# An antibody Fv against a DddA-like deaminase toxin

The target was a DddA-like double-stranded DNA deaminase toxin from Amycolatopsis.

Target sequence: MEQARQRVGRATAAGSEARGEWVRSDGWSVRVTSGLGDEHHDAVVRFARSSRLPPAVTRLARHVEVKVAVAMREQGLRDETVVIDRQICGTRPFDQAQPFTCDKYLARFLPPGARLRVVQADGTVATYTGQDEGSE

Starting Fv, numbered sequentially along each chain: VH: QVQLQESGPGLVAPSQSLSITCTVSGFSLTLYFVNWVRQPPGKGLEWLGMITVTGNTAYNSALKSRLSISKDNSKSQVFLKMNSLHTDDTARYYCARLLLGDFDYWGQGTTVTVSS VL: DIVLTQSPASLSASVGETVTITCRASGNIDYYLAWYQQKQGKSPQLLVYYASDLEDGVPSRFSGSGSGTQYSLKINSLQPDDFGSYYCQHSYDPPLTFGGGTKLEIK

Modelled complex:
């Protein structure tokens, strides 16, 4: 974790778009780009639309933590860690009343019961558990 | 279809109060913040304030003592009140929907002229 | 309050040129920056949000970049429709503020 945080911090200081690192449970580390124009982004948009999430939620597709959550669905992964160069979207006091944030929607992107640990820029760790699909 | 429409008095005398109504459709005021922005003739955009989904407000620091924003969720209306008008308050007044910090939909604006 | 300083205040360019407009913040705004285009007599229109993400329907010749306190809007291969005013706006925390604007005129 500490080495991944240092790499992400150096990448951000150098102006790199690879602003996250997926420290995979299989032992590999994969750099993850924030923003548009990659397959992870497109996968999040497809998932959000097929799941009939509110249209505003597709804007979250740019965030590293959301990209990894959807990639976990696609790859059948259930316990993963991602390091990001900032605080999780939706955790500022300004965001508390906003409904369409990463903090509020990560559980809906994750596979049911799966866990994602998000290591934030300040070194704190937030753990998200995939929301159950509901009874029907 | 998302729409915002401002309705205001047009002409107001100095020292009086301004009241503008923003009527929204195509979205719920329980899900989105609404912001007020003004633009004096030939000048730039100036943020005035906002109202959150729960009714909390924040205001432009220089104008805070003269501004009040409220809303009626059931009528889909947001209200701007500004007291103690000056001729410098002459501007086009917009309401805009906020989504994660940016204004994705704007009203067409209503012009308010402050003149004796 | 975070102040946004936009430059240049005005810019003349020819169709086909590439231009860059900058927005400097008085404190870190952590990518919470949007860019708007405004045609004379019209409401502003969102172009870019979260520093670099294009709003739906915005041509790919527009691009946003930056981090921390320094941000830019780049317009490649200017078209006649691109002339007008451009504003940056931050949403890091209230009060929200706009930059002073850049008027982009055809040469």
């Amino acid at each position: 974790m500490e080495q991944a945080r240092q790499r992400v911090g150096r990448a951000t200081a150098a102006g790199s778009e690879a602003r996250g690192e997926w420290v995979r449970s299989d032992g590999w580390s994969v750099r993850v780009t924030s923003g548009l124009g990659d397959e992870h982004h497109d996968a999040v948009v497809r998932f959000a639309r097929s799941s009939r999430l509110p249209p505003a939620v597709t804007r979250l597709a740019r965030h590293v933590e959301v990209k990894v959550a959807v990639a976990m669905r696609e790859q059948g992964l259930r316990d993963e860690t991602v390091v990001i160069d900032r605080q999780i979207c939706g955790t500022r006091p300004f965001d508390q009343a906003q409904p369409f944030t990463c903090d509020k929607y990560l559980a809906r992107f994750l596979p049911p019961g799966a866990r994602l640990r998000v290591v934030q820029a300040d070194g704190t760790v937030a753990t998200y558990t995939g929301q159950d699909e509901g009874s029907e | 279809q998302v729409q915002l429409q401002e309705s205001g008095p047009g002409l107001v005398a100095p020292s009086q109060s301004l009241s503008i109504t923003c009527t929204v459709s195509g979205f719920s005021l329980t899900l989105y913040f609404v912001n007020w922005v003004r633009q004096p003739p030939g000048k730039g955009l100036e943020w005035l304030g906002m109202i959150t989904v729960t009714g909390n407000t924040a205001y432009n620091s220089a104008l805070k003592s003269r501004l009040s924003i409220s809303k009626d969720n059931s009528k889909s209306q947001v209200f701007l009140k500004m007291n103690s008008l000056h001729t410098d308050d002459t501007a086009r007044y917009y309401c805009a929907r906020l989504l994660l910090g940016d204004f994705d939909y704007w009203g067409q604006g209503t012009t308010v002229t402050v003149s004796s | 309050d975070i102040v946004l300083t936009q430059s240049p205040a005005s810019l003349s360019a020819s169709v086909g040129e590439t231009v860059t407009i900058t927005c400097r913040a008085s404190g870190n705004i952590d990518y919470y920056l949007a860019w708007y285009q405004q045609k004379q007599g019209k409401s502003p229109q969102l172009l870019v949000y979260y520093a670099s993400d294009l709003e739906d329907g915005v041509p790919s010749r527009f691009s946003g970049s930056g981090s921390g306190t320094q941000y830019s809007l780049k317009i490649n291969s200017l078209q006649p429709d691109d002339f007008g005013s451009y504003y940056c706006q931050h949403s890091y925390d209230p009060p929200l503020t706009f930059g002073g604007g850049t008027k982009l005129e055809i040469k």

All structures and binding effects were computed rather than measured.

## Loops facing target Arg92 and Gln98

In trial 1, heavy Thr52Val/light Tyr32Ile was engineered into the starting design and was predicted to preserve binding. In CDR-H2, heavy Val52 packed on target Ala97, which threonine had only grazed, while in CDR-L1, light Ile32 gave up most of the tyrosine's contact with target Arg92. Gain and loss may have cancelled, and neither substitution was kept.

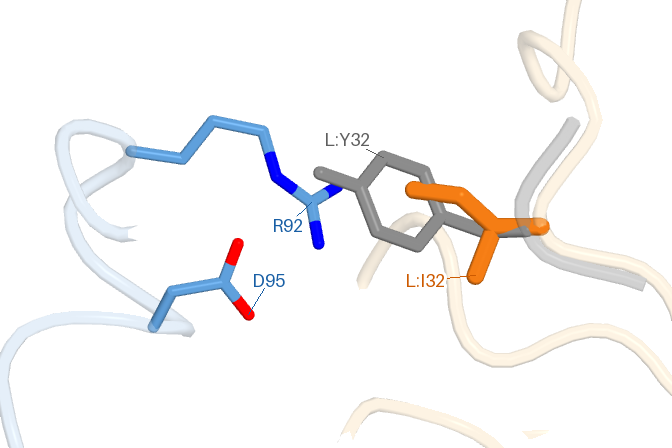
Light Tyr32Ile beside target Arg92 and Asp95, with the old side chain gray, the new one orange and target residues blue. Dashes in these pictures mark polar contacts in a single prediction; the text counts only contacts that most of the models share.

Relative to the starting design, heavy Tyr32Phe/heavy Leu98Asn/light Tyr32Arg in trial 2 was predicted to bind better. Heavy Phe32 kept its packing on target Phe100 and added Ala56. In CDR-H3, heavy Asn98 hydrogen-bonded to target Gln98, which leucine had hardly reached. Light Arg32 formed a salt bridge with target Asp95 and still packed on target Arg92, despite their like charges. No single substitution could be credited, and all three entered the working design.

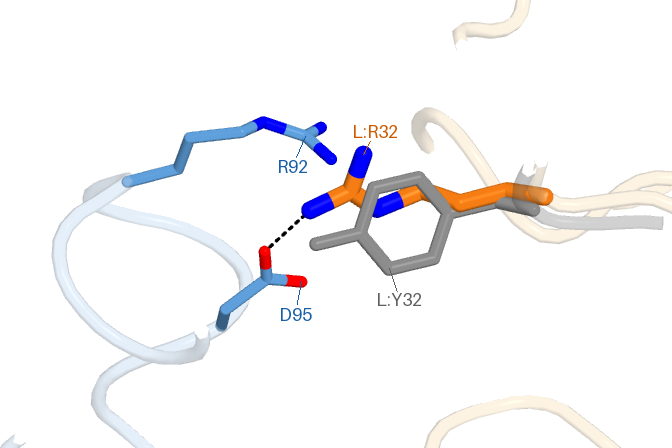
Light Tyr32Arg with target Arg92 and Asp95.

For trial 3, heavy Leu31Lys/heavy Asn98Trp/light Pro94Glu, predicted affinity was compromised. Heavy Lys31 still packed on target Phe100, heavy Trp98 hydrogen-bonded to and packed on target Gln98, and light Glu94 stayed against target Phe94. Placing charges beside aromatic rings may have been costly, though the contacts gave no clear cause. The set was dropped.

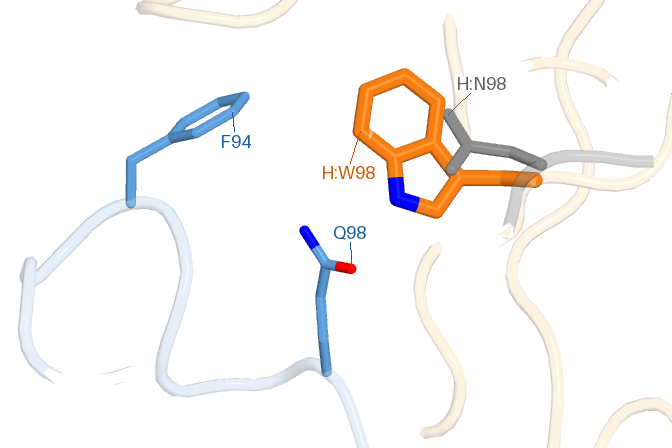
Heavy Asn98Trp with target Phe94 and Gln98.

## Around target Arg59 and Arg62

Engineered into the working design in trial 4, light Asp53Gly/light Pro94Ile loosened predicted binding. Light Asp53, in CDR-L2, had formed a salt bridge with target Arg62 and packed on Leu36, whereas glycine only brushed the leucine. Light Ile94 packed on target Phe94 as proline had. The missing charge pair was the likelier cause, and the working design stood.

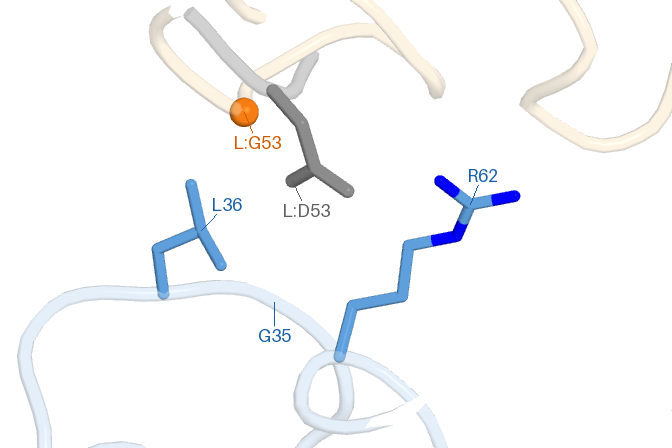
Light Asp53Gly with target Gly35, Leu36 and Arg62.

Heavy Phe32Leu/heavy Asp104Arg, in trial 5, was expected to bind far worse than the working design. Heavy Leu32 held target Phe100 but lost Ala56. Heavy Asp104 had lain at the fringe of target Arg59, and arginine made no steady contact. Meanwhile, heavy Arg97 came close to that target arginine and light Glu55 lost its salt bridge to it, suggesting an upset charge balance. Both substitutions were discarded.

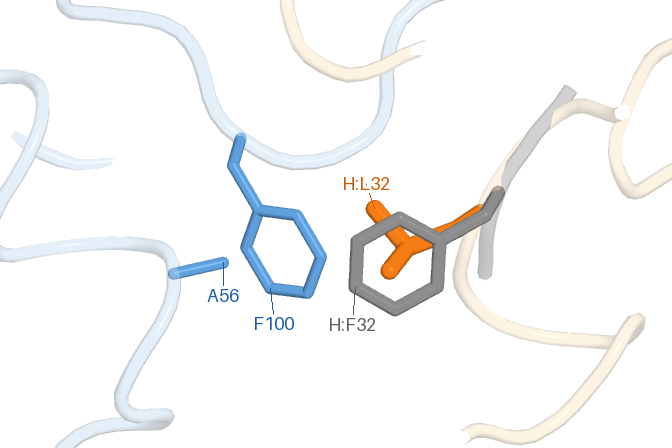
Heavy Phe32Leu with target Ala56 and Phe100.

Trial 6, light Asp53Met/light Asp93Gln, had compromised modelled affinity. Light Met53 packed on target Arg62 and His63 but could not replace the salt bridge. In CDR-L3, light Gln93 lost the aspartate's salt bridge to target Arg92 and found no steady partner. Either loss could have mattered, and neither substitution was retained.

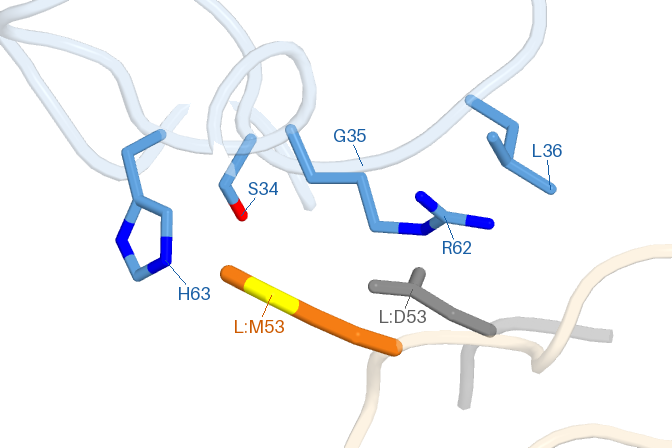
Light Asp53Met with target Ser34, Gly35, Leu36, Arg62 and His63.

## CDR-H3 and CDR-L3

Introduced alone in trial 7, heavy Leu100Val was predicted to preserve binding. The shorter valine only skimmed target Gln98, on which leucine had packed, and heavy Asn98 lost its hydrogen bond there. The thinner contacts did not explain the unchanged outcome. Leucine stayed.

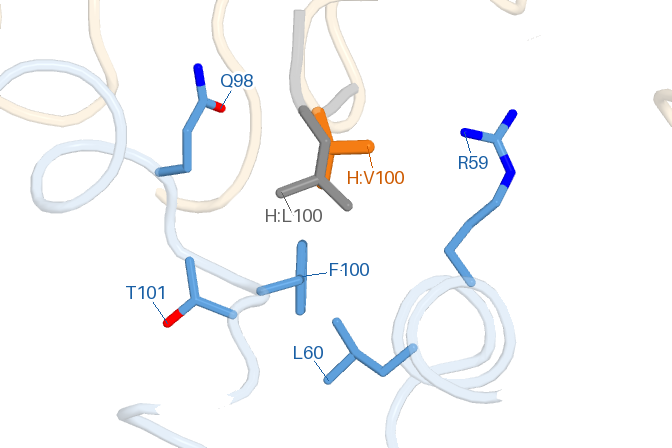
Heavy Leu100Val with target Arg59, Leu60, Gln98, Phe100 and Thr101.

Relative to the working design, light Asp93Asn in trial 8 was predicted to bind better. The neutral amide gave up the salt bridge to target Arg92 and only lightly touched Arg92 and Phe94, so the contacts did not account for the gain. That bridge was evidently dispensable, which pointed to light Asp53Met as the likelier problem in trial 6. Light Asn93 was carried forward.

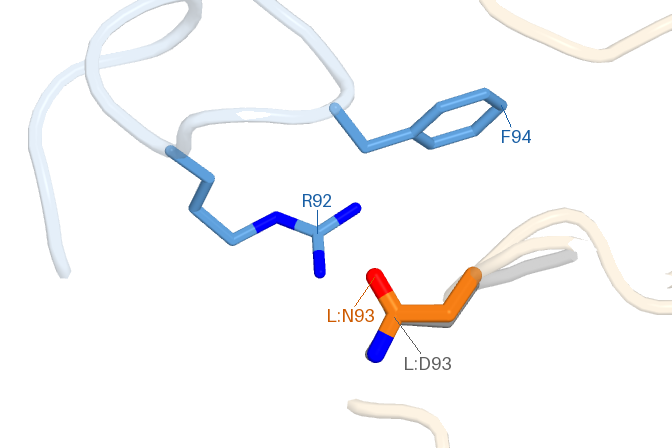
Light Asp93Asn with target Arg92 and Phe94.

## Aromatic side chains of the binder

Predicted affinity for light Tyr31His/light Tyr49Lys, trial 9, was severely compromised. Light Tyr31 had hydrogen-bonded to target Arg19 and packed on Arg19 and Arg86, while the framework residue light Tyr49 had packed on target Arg59. The variant could not be placed reliably, so its contacts were unknown. Tyrosine rings suit arginine, whereas lysine might repel it. Both tyrosines remained.

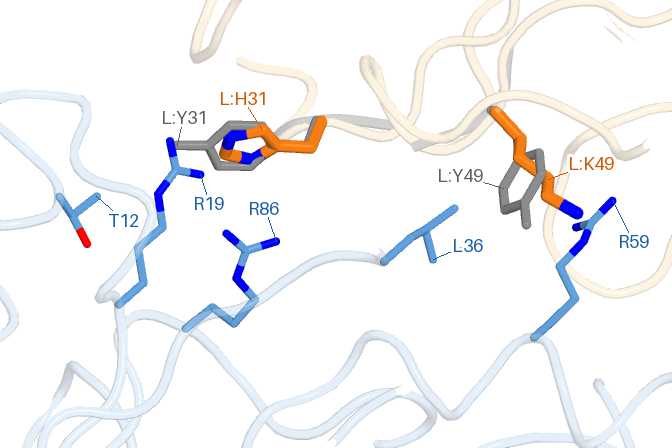
Light Tyr49Lys and light Tyr31His, laid onto the earlier design's pose, with target Thr12, Arg19, Leu36, Arg59 and Arg86.

Built into the working design in trial 10, heavy Phe33Tyr/light Tyr50Asp/light Asp53Ile greatly loosened predicted binding. Heavy Tyr33 kept the packing on target Ala97 and Gln98 and added hydrogen bonds to the backbone of Phe94 and Gln98. Light Asp50 replaced ring packing on target Arg62 with a salt bridge, while light Ile53 traded its bridge for packing alone. Heavy Leu100 lost its backbone hydrogen bond to target Gln98. The new polar contacts apparently did not repay the losses, and the set was rejected.

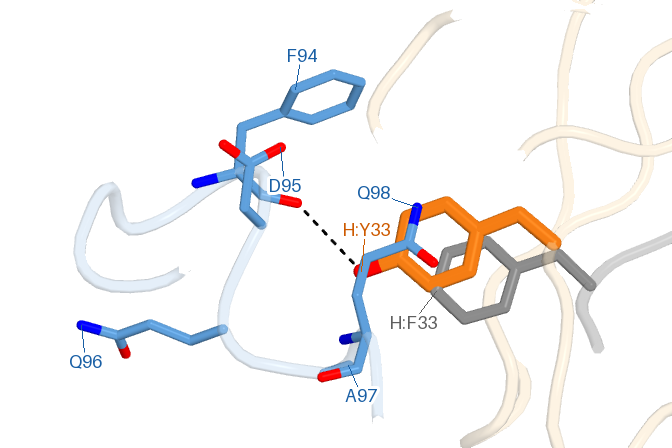
Heavy Phe33Tyr with target Phe94, Asp95, Gln96, Ala97 and Gln98.

## CDR-L3 beside target Arg92 and Phe94

In trial 11, light Tyr92Trp/light Pro94Gly was predicted to bind better than the working design. Light Trp92 retained the backbone hydrogen bond and packing with target Arg92, and light Gly94 largely withdrew from target Phe94. Heavy Leu99 gained packing on target Phe100. A broader ring against arginine or a more flexible loop might have helped, but the two were not separated. Both joined the working design.

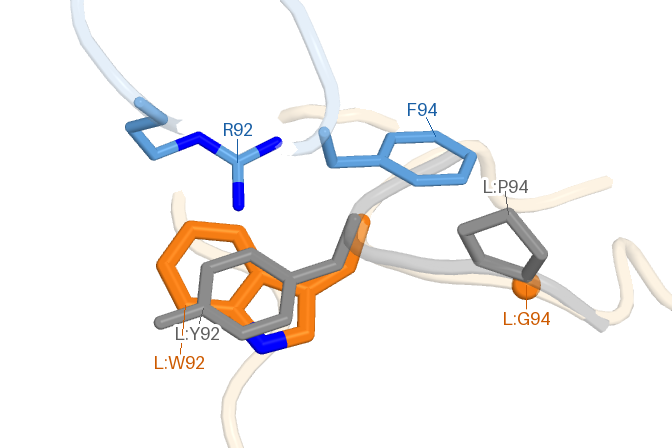
Light Tyr92Trp and light Pro94Gly with target Arg92 and Phe94.

Affinity for heavy Asn98Thr/light Asn93Phe, trial 12, was predicted to be severely compromised. Heavy Asn98 had hydrogen-bonded to target Gln98, and light Asn93 had just grazed target Phe94. With no dependable pose for the variant, a lost bond or crowding by the ring could only be guessed at. Both asparagines were kept.

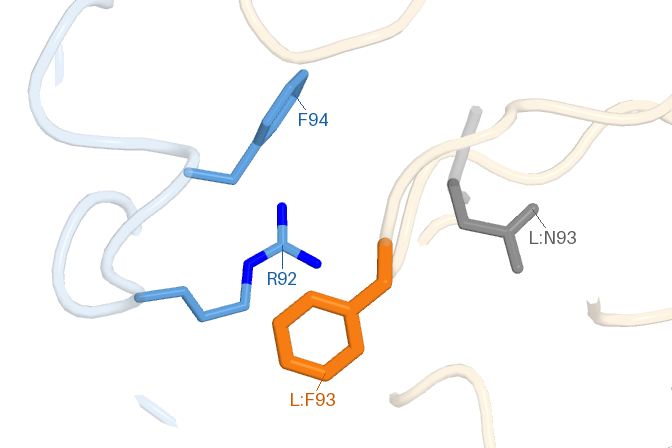
Light Asn93Phe with target Arg92 and Phe94.

## The CDR1 loops and their neighbours

Placed in the working design in trial 13, heavy Leu31Val loosened predicted binding. Valine still packed on target Phe100, but heavy Val53 lost contact with target Pro99. The longer leucine may have seated this edge of the interface better, and it was retained.

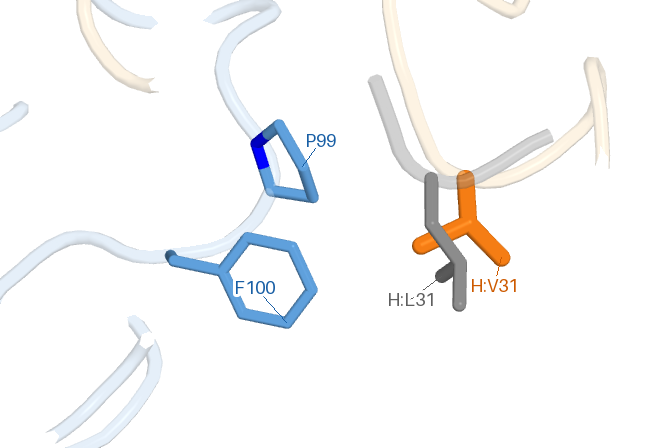
Heavy Leu31Val with target Pro99 and Phe100.

Relative to the working design, light Arg32Lys in trial 14 was expected to bind about the same. Lysine kept the salt bridge to target Asp95 but no longer packed on target Arg92. It also avoided the like charge of target Arg86, although light Asp30 lost its salt bridge there. Either cation seemed adequate, and arginine stayed.

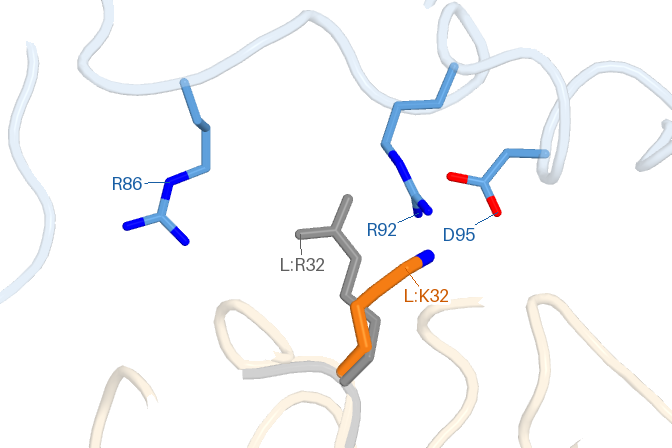
Light Arg32Lys with target Arg86, Arg92 and Asp95.

For trial 15, heavy Phe33Lys/light Tyr31Ile, modelled affinity was severely compromised. Heavy Lys33 lost the ring's packing on target Ala97 and Gln98, and heavy Asn98 and heavy Leu100 lost their hydrogen bonds to that glutamine. Light Ile31 lost target Arg19 and scarcely reached Arg86. Removing rings from separate patches probably weakened both, and the pair was dropped.

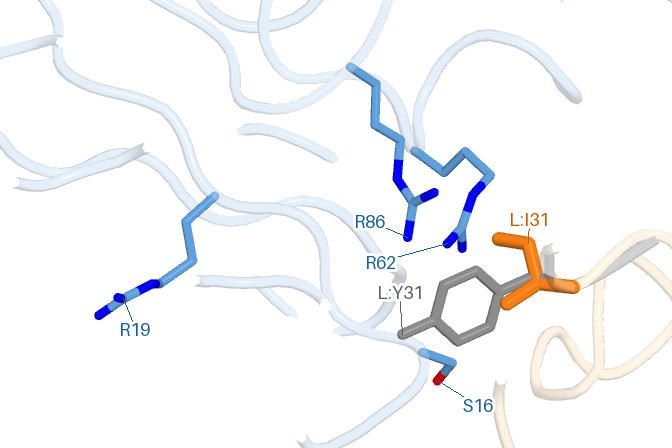
Light Tyr31Ile with target Ser16, Arg19, Arg62 and Arg86.

Engineered into the working design in trial 16, heavy Leu100Trp/light Asn93Tyr sharply loosened predicted binding. Heavy Leu100 had held target Gln98 through packing and a backbone hydrogen bond, and light Asn93 had sat at the margin of target Phe94. No reliable pose emerged. Excess bulk at either site was plausible, and neither substitution was adopted.

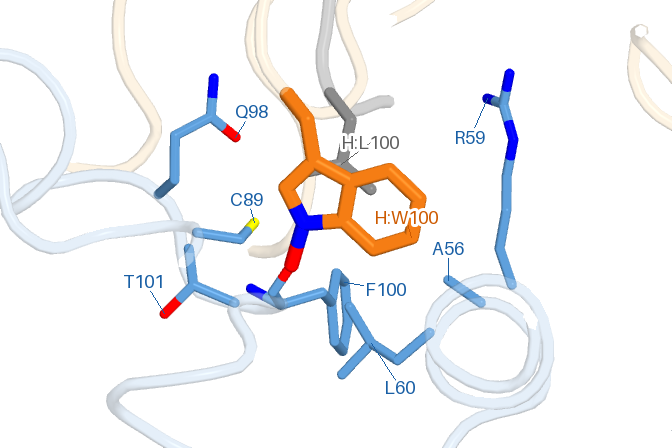
Heavy Leu100Trp with target Ala56, Arg59, Leu60, Cys89, Gln98, Phe100 and Thr101.

Light Tyr50Ile, in trial 17, was predicted to bind about as well as the working design. Isoleucine kept the packing on target Arg62 but lost the hydrogen bond to target Arg86, as light Asp30 lost its salt bridge there. Nonpolar packing appeared sufficient at this position. Tyrosine was kept.

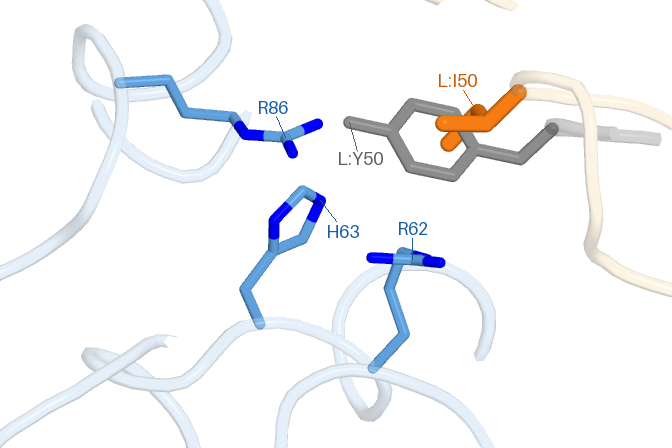
Light Tyr50Ile with target Arg62, His63 and Arg86.

## What the target wants

The best design came from trial 11 and carried heavy Tyr32Phe/Leu98Asn and light Tyr32Arg/Tyr92Trp/Asp93Asn/Pro94Gly. It was predicted to bind far better than the start, with a confidently modelled interface.

Final Fv: VH: QVQLQESGPGLVAPSQSLSITCTVSGFSLTLFFVNWVRQPPGKGLEWLGMITVTGNTAYNSALKSRLSISKDNSKSQVFLKMNSLHTDDTARYYCARNLLGDFDYWGQGTTVTVSS VL: DIVLTQSPASLSASVGETVTITCRASGNIDYRLAWYQQKQGKSPQLLVYYASDLEDGVPSRFSGSGSGTQYSLKINSLQPDDFGSYYCQHSWNGPLTFGGGTKLEIK

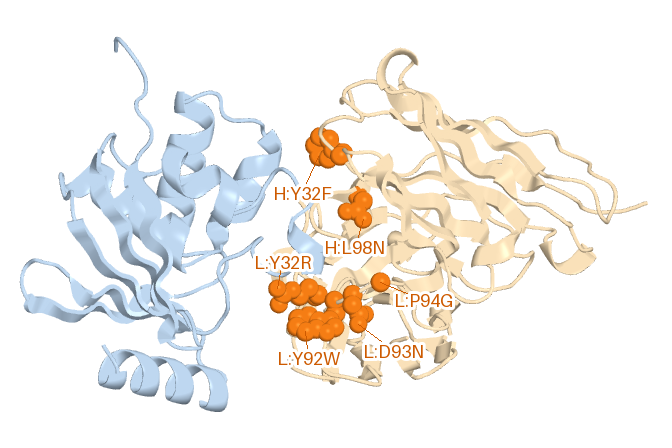
The whole final complex, with the target pale blue, the binder pale orange and side chains that differ from the start as orange spheres.

Across target Ala56 and the loop from Ala97 to Phe100, the predictions favored nonpolar packing from heavy Leu31, Phe32, Phe33, Val53 and Leu99. Target Gln98 was held by hydrogen bonds from heavy Asn98 and the backbone of heavy Leu100.

For the target's arginines, they favored acids and rings: light Asp53 at Arg62, light Glu55 and heavy Asp102 at Arg59, light Tyr31 at Arg19 and Arg86, and light Trp92 at Arg92. Target Asp95 suited either arginine or lysine at light 32. Light 93 did best as a small neutral amide, and light 50 and heavy 100 tolerated smaller nonpolar side chains.

The predictions disfavored shortening heavy Leu31. They also argued against replacing light Asp53 or light Tyr31, adding positive charge near target Arg59, and putting large rings at light 93 or heavy 100, although those changes were only tried alongside other substitutions.